Fitting a nanobody to a DUF559 domain

How can one protein surface suit both aromatic rings and charged groups? The site considered here, on a DUF559 domain-containing protein from the Microgenomates group, mixed tryptophans and a phenylalanine with acidic and basic side chains. A binder had to cover the nonpolar patches without stranding charges away from water.

Target sequence: MMDNLTRKQRSYNMSRIKSTGTKLEEKFFKLLDDNNISYTKYPKIYGKPDCQIGKNLLIFIDSDFWHGWRFSLWRDRLPKKYWADKIAGNIKRDSVKFLKLRKQGCKVVRIWEHNLKHPAKVVLKLRGVSSDLPI

Starting nanobody: QVQLVESGGGLVQPGGSLRLSCAASRSFSSDTLLGWYRQAPGKERESVASHFGDSETNYADSVKGRFTISRDNAKNTVYLQMNSLKPEDTAVYYCTTVDFDREEDSWGQGTQVTVSS

Structure prediction before any mutation:
């Protein structure tokens, strides 16, 4: 029973969760804006990329923790199996998703949460993948 | 490498409480996985608690409801509050971190907890 929470409280709780992920994405969008790179936020494309640049460059902004950056090195830090299985599932879904998009001719770039601490390096990476990026 | 120093271990009677502290040599970033392991004699290490982000916590079933992991960023310290202690909680307890921003993981040297009559 959902029954300790009102509809408004449940909506508020989900809004706060989205706001956390949105902060990473907003940091990335500001970086693109500051570098005069045109993009589409949240294009309606298989895999729900966070960003599209040009015709075929798709960007995913992913949490280090929830998407398992180097997960084999820290998997055993998680006491409960279901969290480890959830993260492993995300990794597998990401792999399948990226492969499918790449087979469709898309360039797929993942930007990890910690990568955003090095914004110039992120911009260099994006420019190296696409010669169509505006200067 | 961050240095991690545990303290607060000791001898306690069953049903008692202890608070472990893990002092870090530098601040924890918001993108850091914090944790506590333990190793009892003749057993493998096991993770008992982890903390990530603002409030994501995870506990082994054997300690859930009795142990609480927390952090104090101003003091660069991770805590493990251990209540209703049992003899099977007897172990060396280790503080661990994975700092995603620095691509670095670390362990402390451990602190002994003994639960005995």
């Amino acid at each position: 029973m959902m029954d300790n929470l009102t509809r408004k409280q449940r909506s508020y709780n989900m809004s706060r969760i989205k706001s956390t992920g949105t902060k990473l994405e907003e940091k990335f969008f500001k970086l693109l804006d500051d570098n005069n790179i045109s993009y589409t936020k949240y294009p309606k494309i298989y895999g729900k990329p966070d960003c599209q640049i040009g015709k075929n460059l798709l960007i995913f902004i992913d949490s280090d923790f929830w998407h398992g950056w180097r997960f084999s090195l820290w998997r055993d830090r998680l006491p409960k199996k279901y969290w480890a299985d959830k993260i492993a599932g995300n990794i597998k879904r990401d792999s399948v998703k990226f492969l499918k998009l790449r087979k469709q001719g898309c360039k797929v770039v993942r930007i990890w949460e910690h990568n955003l601490k090095h914004p110039a390096k992120v911009v260099l990476k994006l420019r190296g993948v696409s010669s169509d990026l505006p200067i | 490498q961050v240095q991690l120093v545990e303290s607060g271990g000791g001898l306690v009677q069953p049903g008692g409480s202890l608070r472990l502290s893990c002092a870090a040599s530098r601040s924890f970033s918001s993108d850091t996985l914090l944790g506590w392991y333990r190793q009892a004699p003749g057993k493998e290490r096991e993770s008992v608690a982890s903390h990530f982000g603002d409030s994501e916590t995870n506990y082994a079933d054997s300690v859930k409801g009795r142990f609480t992991i927390s952090r104090d960023n101003a003091k660069n310290t991770v805590y493990l509050q251990m209540n209703s202690l049992k003899p099977e909680d007897t172990a060396v307890y280790y503080c661990t971190t994975v700092d995603f921003d620095r691509e670095e993981d670390s362990w402390g040297q451990g602190t002994q907890v003994t639960v005995s009559s």

Residues are numbered sequentially along each chain, not by an antibody scheme. All structures and binding outcomes were computed, and none was measured. Each candidate was made from the best design so far, the working design, and compared with it. Every swap was in the binder.

1. With S50W, the predicted grip on the target loosened. Ser50 in CDR2 had only grazed the target's Arg77, Leu78, Pro79 and Trp83, whereas tryptophan packed against the last three and Phe65. The added contact did not explain the loss, though the large ring may have crowded the site. Ser50 stayed.

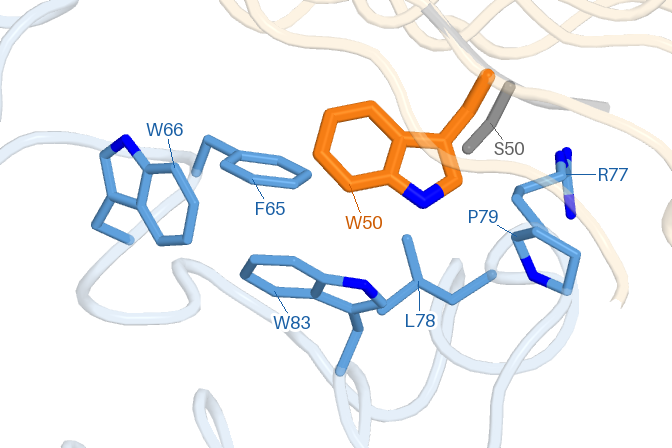
S50W beside target Phe65, Leu78, Pro79 and Trp83, with the old side chain gray, the new one orange and the target's residues blue. The close-ups each come from a single predicted structure, whose polar contacts are dashed; only those that persist from model to model count as bonds in the text.

2. For Y59K, binding was expected to be on par with the working design's. Tyr59 in CDR2 had brushed the target's Pro79 and Lys80, and lysine brushed only Pro79. So peripheral a position probably contributed little either way, and the swap was set aside.

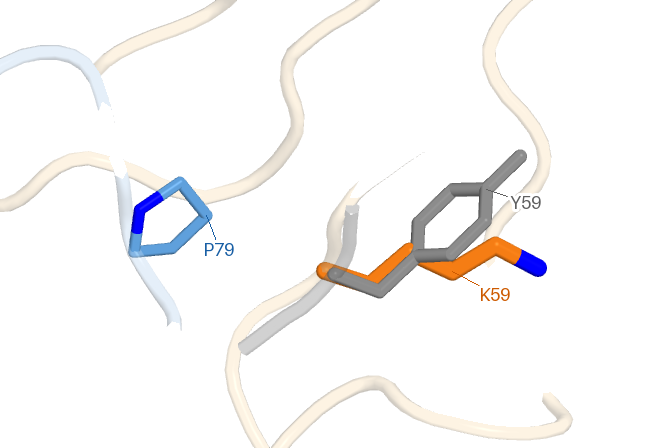
Y59K near target Pro79.

3. Where S55G+E56Y was made, modelled affinity climbed. Neither serine nor glycine at CDR2 position 55 held a steady contact. Glu56 had lain against the target's Trp66 and Trp83, and tyrosine lay against Trp66. A neutral ring plausibly suited these aromatic neighbours better than a carboxylate, but this candidate could not separate the two swaps. Both entered the working design.

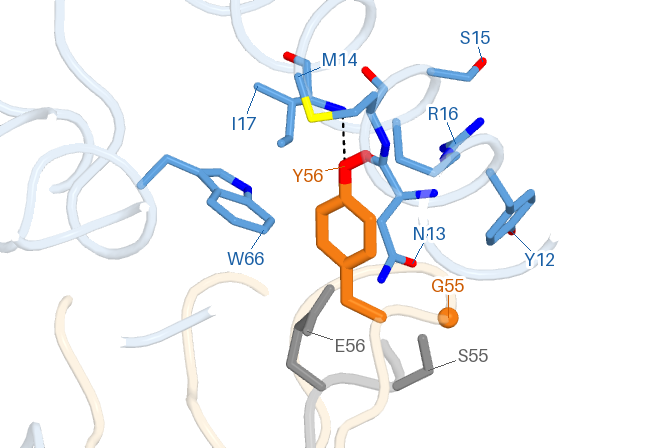
S55G+E56Y with target Arg16, Ile17 and Trp66.

4. Y56I was predicted to bind less well than the working design. Isoleucine still met the target's Trp66, and the binder's Leu33 and Val98 gained contacts with target Leu78 and Arg77, respectively. The contacts gave no clear reason for the decline, and Tyr56 remained.

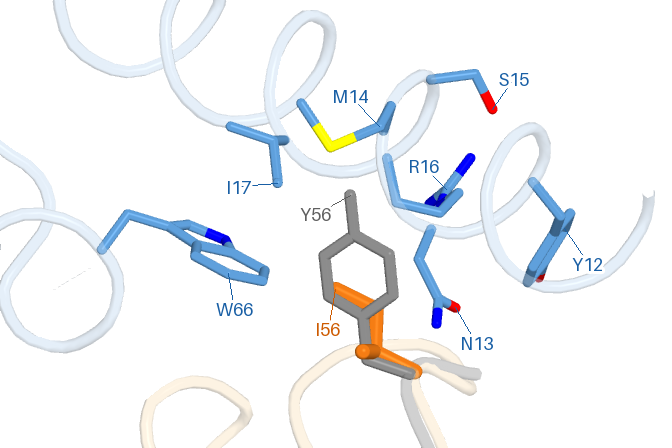
Y56I with target Arg16, Ile17 and Trp66.

5. Introduced together, T96G+F100Y severely compromised computed affinity. In CDR3, Thr96 had rested on the target's Arg77, and Phe100 on its Asp64, Phe65, Trp69 and Trp74. No reliable binding arrangement emerged for the variant. Glycine might have loosened the loop, or the added hydroxyl might have fitted poorly, but neither could be singled out. The pair was discarded.

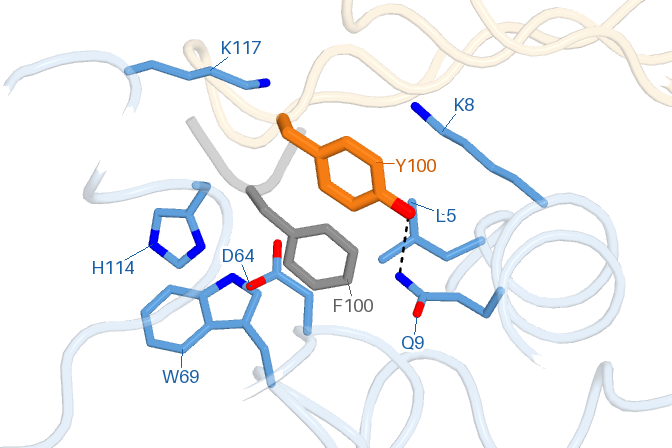
F100Y, from T96G+F100Y, with target Asp64, Trp69, His114 and Lys117.

6. Once Y56K was introduced, the predicted interaction weakened sharply. Tyrosine had packed against the target's Trp66, but the lysine variant could not be placed with confidence. A flexible, positively charged chain was presumably a poor substitute for the ring, and it was not kept.

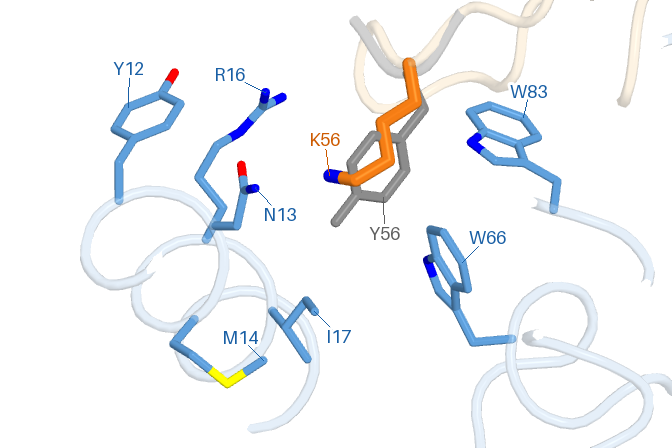
Y56K with target Arg16, Trp66 and Trp83.

7. The modelled grip of the D31K variant loosened greatly. Asp31 in CDR1 had sat close to two like charges, the target's Asp64 and Glu113. Lysine formed a salt bridge to Glu113 but left Asp64, and the binder's Tyr56 lost its contact with target Trp66. Any benefit from pairing opposite charges was apparently outweighed, perhaps by a poorer fit of the longer chain. Asp31 stayed.

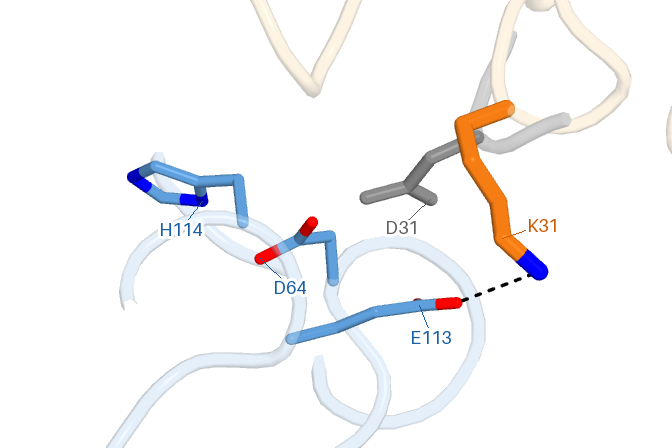
D31K with target Asp64, Glu113 and His114.

8. For D31N, binding was expected to be stronger than the working design's. Asparagine still packed against the target's Glu113 and now hydrogen-bonded to its Asp64, while the binder's Leu33 gained contact with target Leu78. The amide probably helped by removing repulsion and supplying a donor while keeping aspartate's size. Asn31 was carried forward.

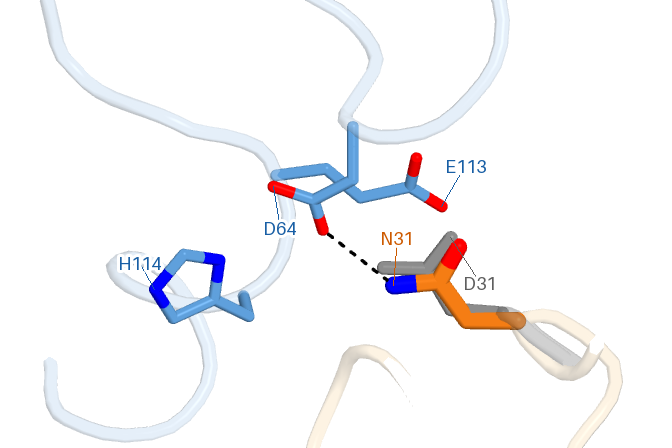
D31N with target Asp64, Glu113 and His114.

9. Where Y56I was made again, now alongside Asn31, predicted affinity was preserved. Tyr56 in this working design reached the target's Phe65, Trp66 and Trp83, and isoleucine reached only Trp66. The binder's Asp54 gained contact with target Arg16, possibly compensating, although its Thr97 lost a backbone hydrogen bond to target Arg77. The cost of this swap thus seemed to depend on its surroundings. Tyr56 was retained.

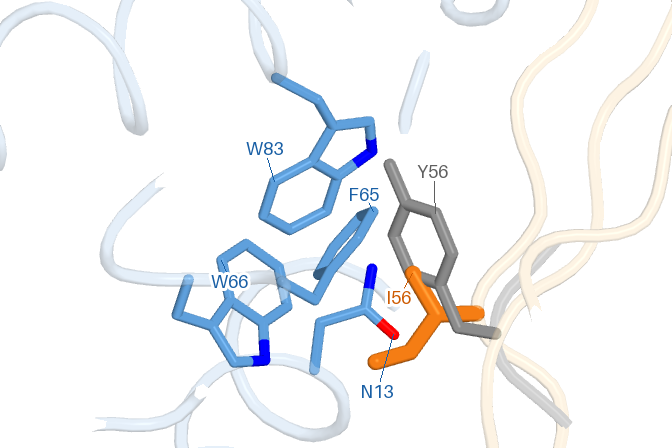
Y56I with target Phe65, Trp66 and Trp83.

10. T57Y came out roughly level with the working design in computed binding. Thr57 in CDR2 had no lasting contact, and tyrosine merely skimmed the target's Gln9 and Asn13. The ring probably buried too little surface to matter, and it was not adopted.

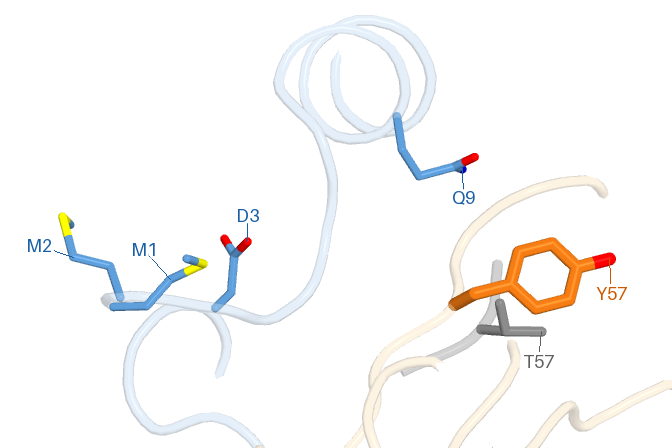
T57Y near target Met2 and Gln9.

11. Introduced into the binder, G55S improved predicted affinity. Gly55 had made no steady contact, whereas the restored serine packed against the target's Arg16, although the binder's Leu33 lost target Leu78. Serine may have both added contact and steadied CDR2. It joined the working design, and its advantage suggested that E56Y had driven the gain in candidate 3.

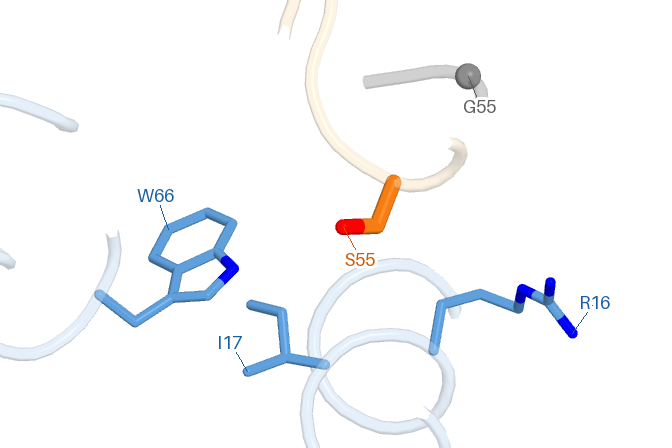
G55S with target Arg16, Ile17 and Trp66, the old binder laid onto the new pose.

12. Once Y56R was introduced, the modelled interaction weakened greatly. Tyrosine had spanned the target's Phe65, Trp66, Leu78 and Trp83, while arginine kept only the two tryptophans. The binder shifted, and its framework Tyr37 lost a hydrogen bond to the backbone of target Arg77. Together with the lysine result, this suggested that the nonpolar patch tolerated positive charge badly. Tyr56 stayed.

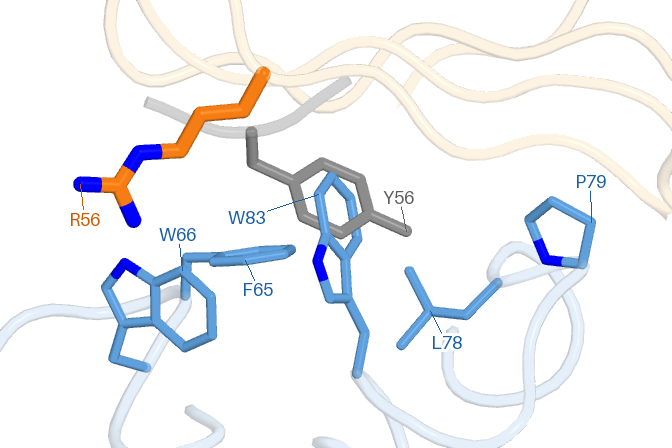
Y56R with target Phe65, Trp66, Leu78 and Trp83.

13. With F100T, the predicted grip loosened markedly. Phe100 had packed against the target's Asp64, Phe65, Trp69 and Trp74. Threonine instead hydrogen-bonded to target Trp69 and, through the backbone, to Arg70. The binder's Asn31 also lost both its partners, and its Leu33 lost target Phe65. New hydrogen bonds apparently could not replace a ring seated among aromatics, and Phe100 was kept.

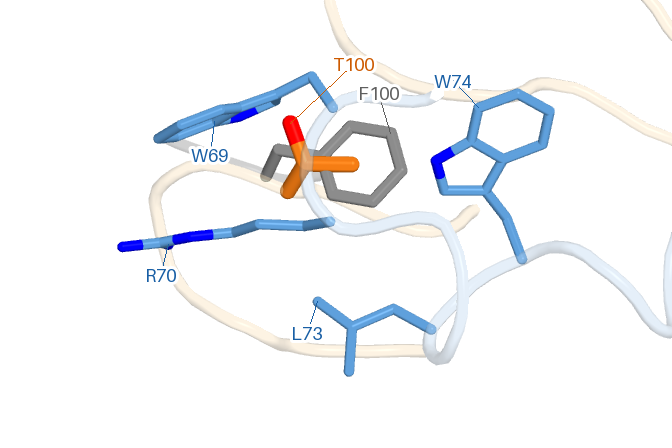
F100T with target Trp69, Arg70 and Trp74, the old binder laid onto the new pose.

14. For Y56M, binding was expected to be weaker than the working design's. Of tyrosine's four target partners, methionine retained only Trp66, and gains elsewhere, including a hydrogen bond from binder Glu103 to target His114, did not make up the difference. Reduced coverage may have contributed, although isoleucine had once shed similar contacts without penalty. The swap was dropped.

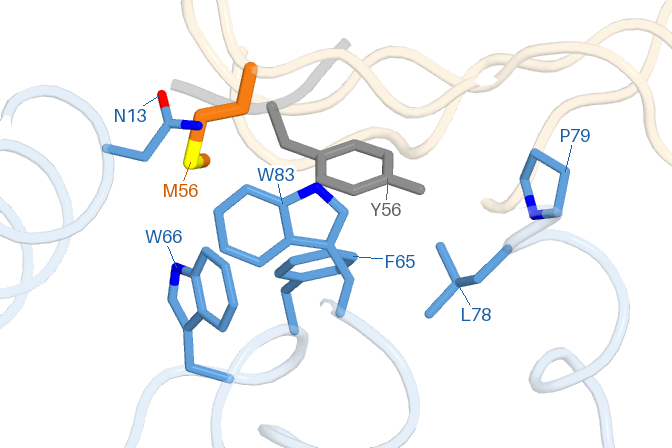
Y56M with target Phe65, Trp66, Leu78 and Trp83.

15. Where F52I was made, computed affinity held steady. Both side chains at this CDR2 position packed against the target's Phe65, suggesting that nonpolar bulk sufficed without a ring. Nearby, target Lys80 lost contact with binder Asn58 and came close to the like charge of binder Lys64. Phe52 remained.

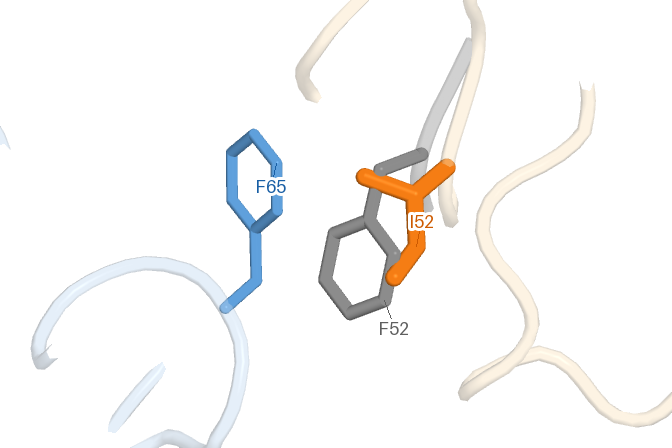
F52I against target Phe65.

16. V98T was predicted to bind about as well as the working design. Val98 in CDR3 had packed against the target's Trp74 and Arg77. The similarly shaped threonine kept Trp74 and hydrogen-bonded to Arg77, while the binder's Trp107 lost its contact with that arginine. Gains and losses may have cancelled, and valine stayed.

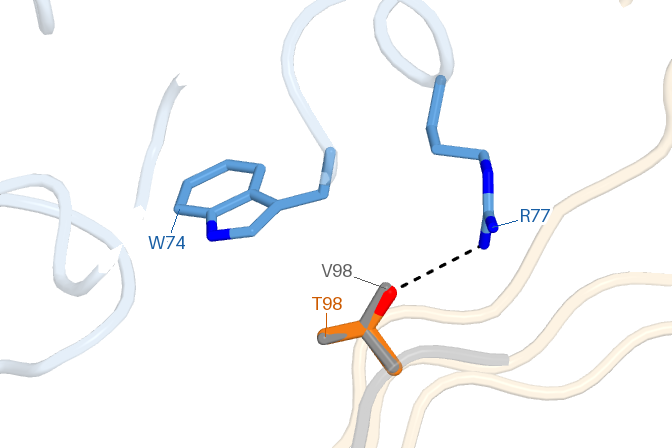
V98T with target Trp74 and Arg77.

17. Introduced together, N31D+F100I badly compromised modelled affinity. Asp31 put a like charge where asparagine had hydrogen-bonded to the target's Asp64. Ile100 kept only Trp74 of phenylalanine's target partners and picked up Arg70. The binder moved, and its Tyr37 lost hydrogen bonds to the backbone of target Asp76 and Arg77. Candidate 8 had already favored asparagine over aspartate, but isoleucine's share of the loss was unknown. Neither swap was kept.

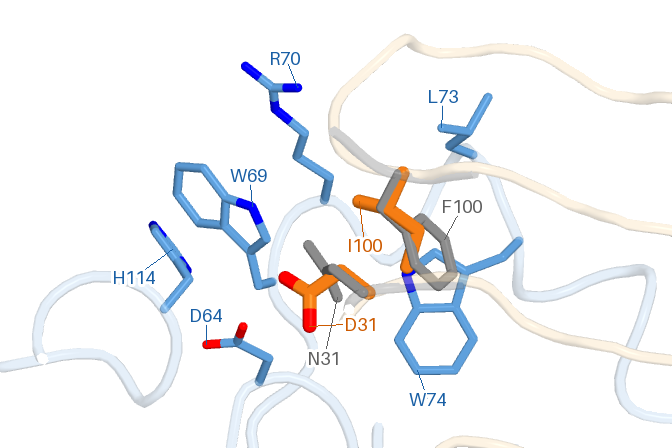
N31D+F100I with target Asp64, Trp69, Arg70 and Trp74, the old binder laid onto the new pose.

18. Once Y59L was introduced, the predicted interaction persisted essentially unaltered. Leucine, like tyrosine, made only glancing contact with the target's Pro79 and Lys80. As with lysine earlier, the position seemed too marginal to matter, and Tyr59 remained.

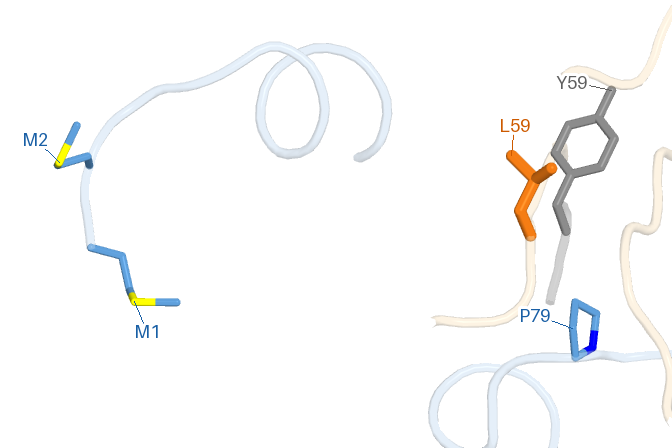
Y59L near target Met2 and Pro79.

The best design overall was candidate 11. It differed from the start only by D31N+E56Y, had a confidently modelled interface, and was predicted to bind far better.

Final nanobody: QVQLVESGGGLVQPGGSLRLSCAASRSFSSNTLLGWYRQAPGKERESVASHFGDSYTNYADSVKGRFTISRDNAKNTVYLQMNSLKPEDTAVYYCTTVDFDREEDSWGQGTQVTVSS

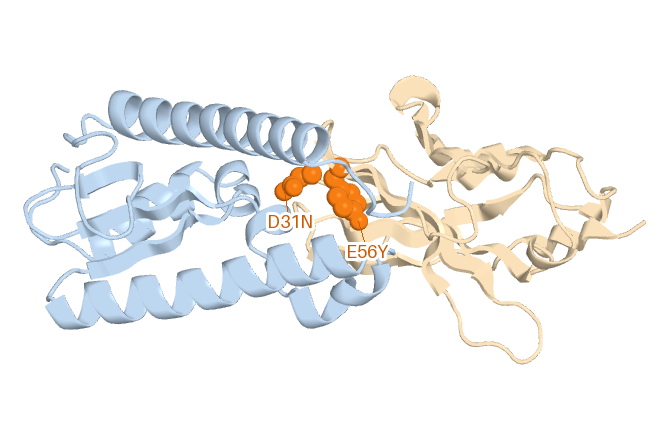
The whole final complex, with the target pale blue, the binder pale orange and the side chains that differ from the start as orange spheres.

For this target, the predictions favored two aromatic anchors on the binder: Phe100 among the target's Phe65, Trp69 and Trp74, and Tyr56 across its Phe65, Trp66, Leu78 and Trp83. Facing target Asp64 and Glu113, they favored a compact, neutral hydrogen-bond donor, Asn31. Near target Arg16, they preferred Ser55 to glycine.

The final model also held the target's Arg77 through hydrogen bonds from binder Tyr37, Ser47 and Thr97 and a salt bridge from Asp105. Binder Asp54, Asp61 and Asp101 paired with target Arg16, Lys80 and Lys117, respectively. None of these binder positions was varied, so their individual worth was untested. Binder position 52 accepted another nonpolar side chain, 98 accepted threonine, and 57 and 59 were indifferent to the swaps tried.

The predictions argued against tryptophan at binder position 50, charge of either sign at 31, lysine, arginine or methionine at 56, and giving up the phenylalanine at 100.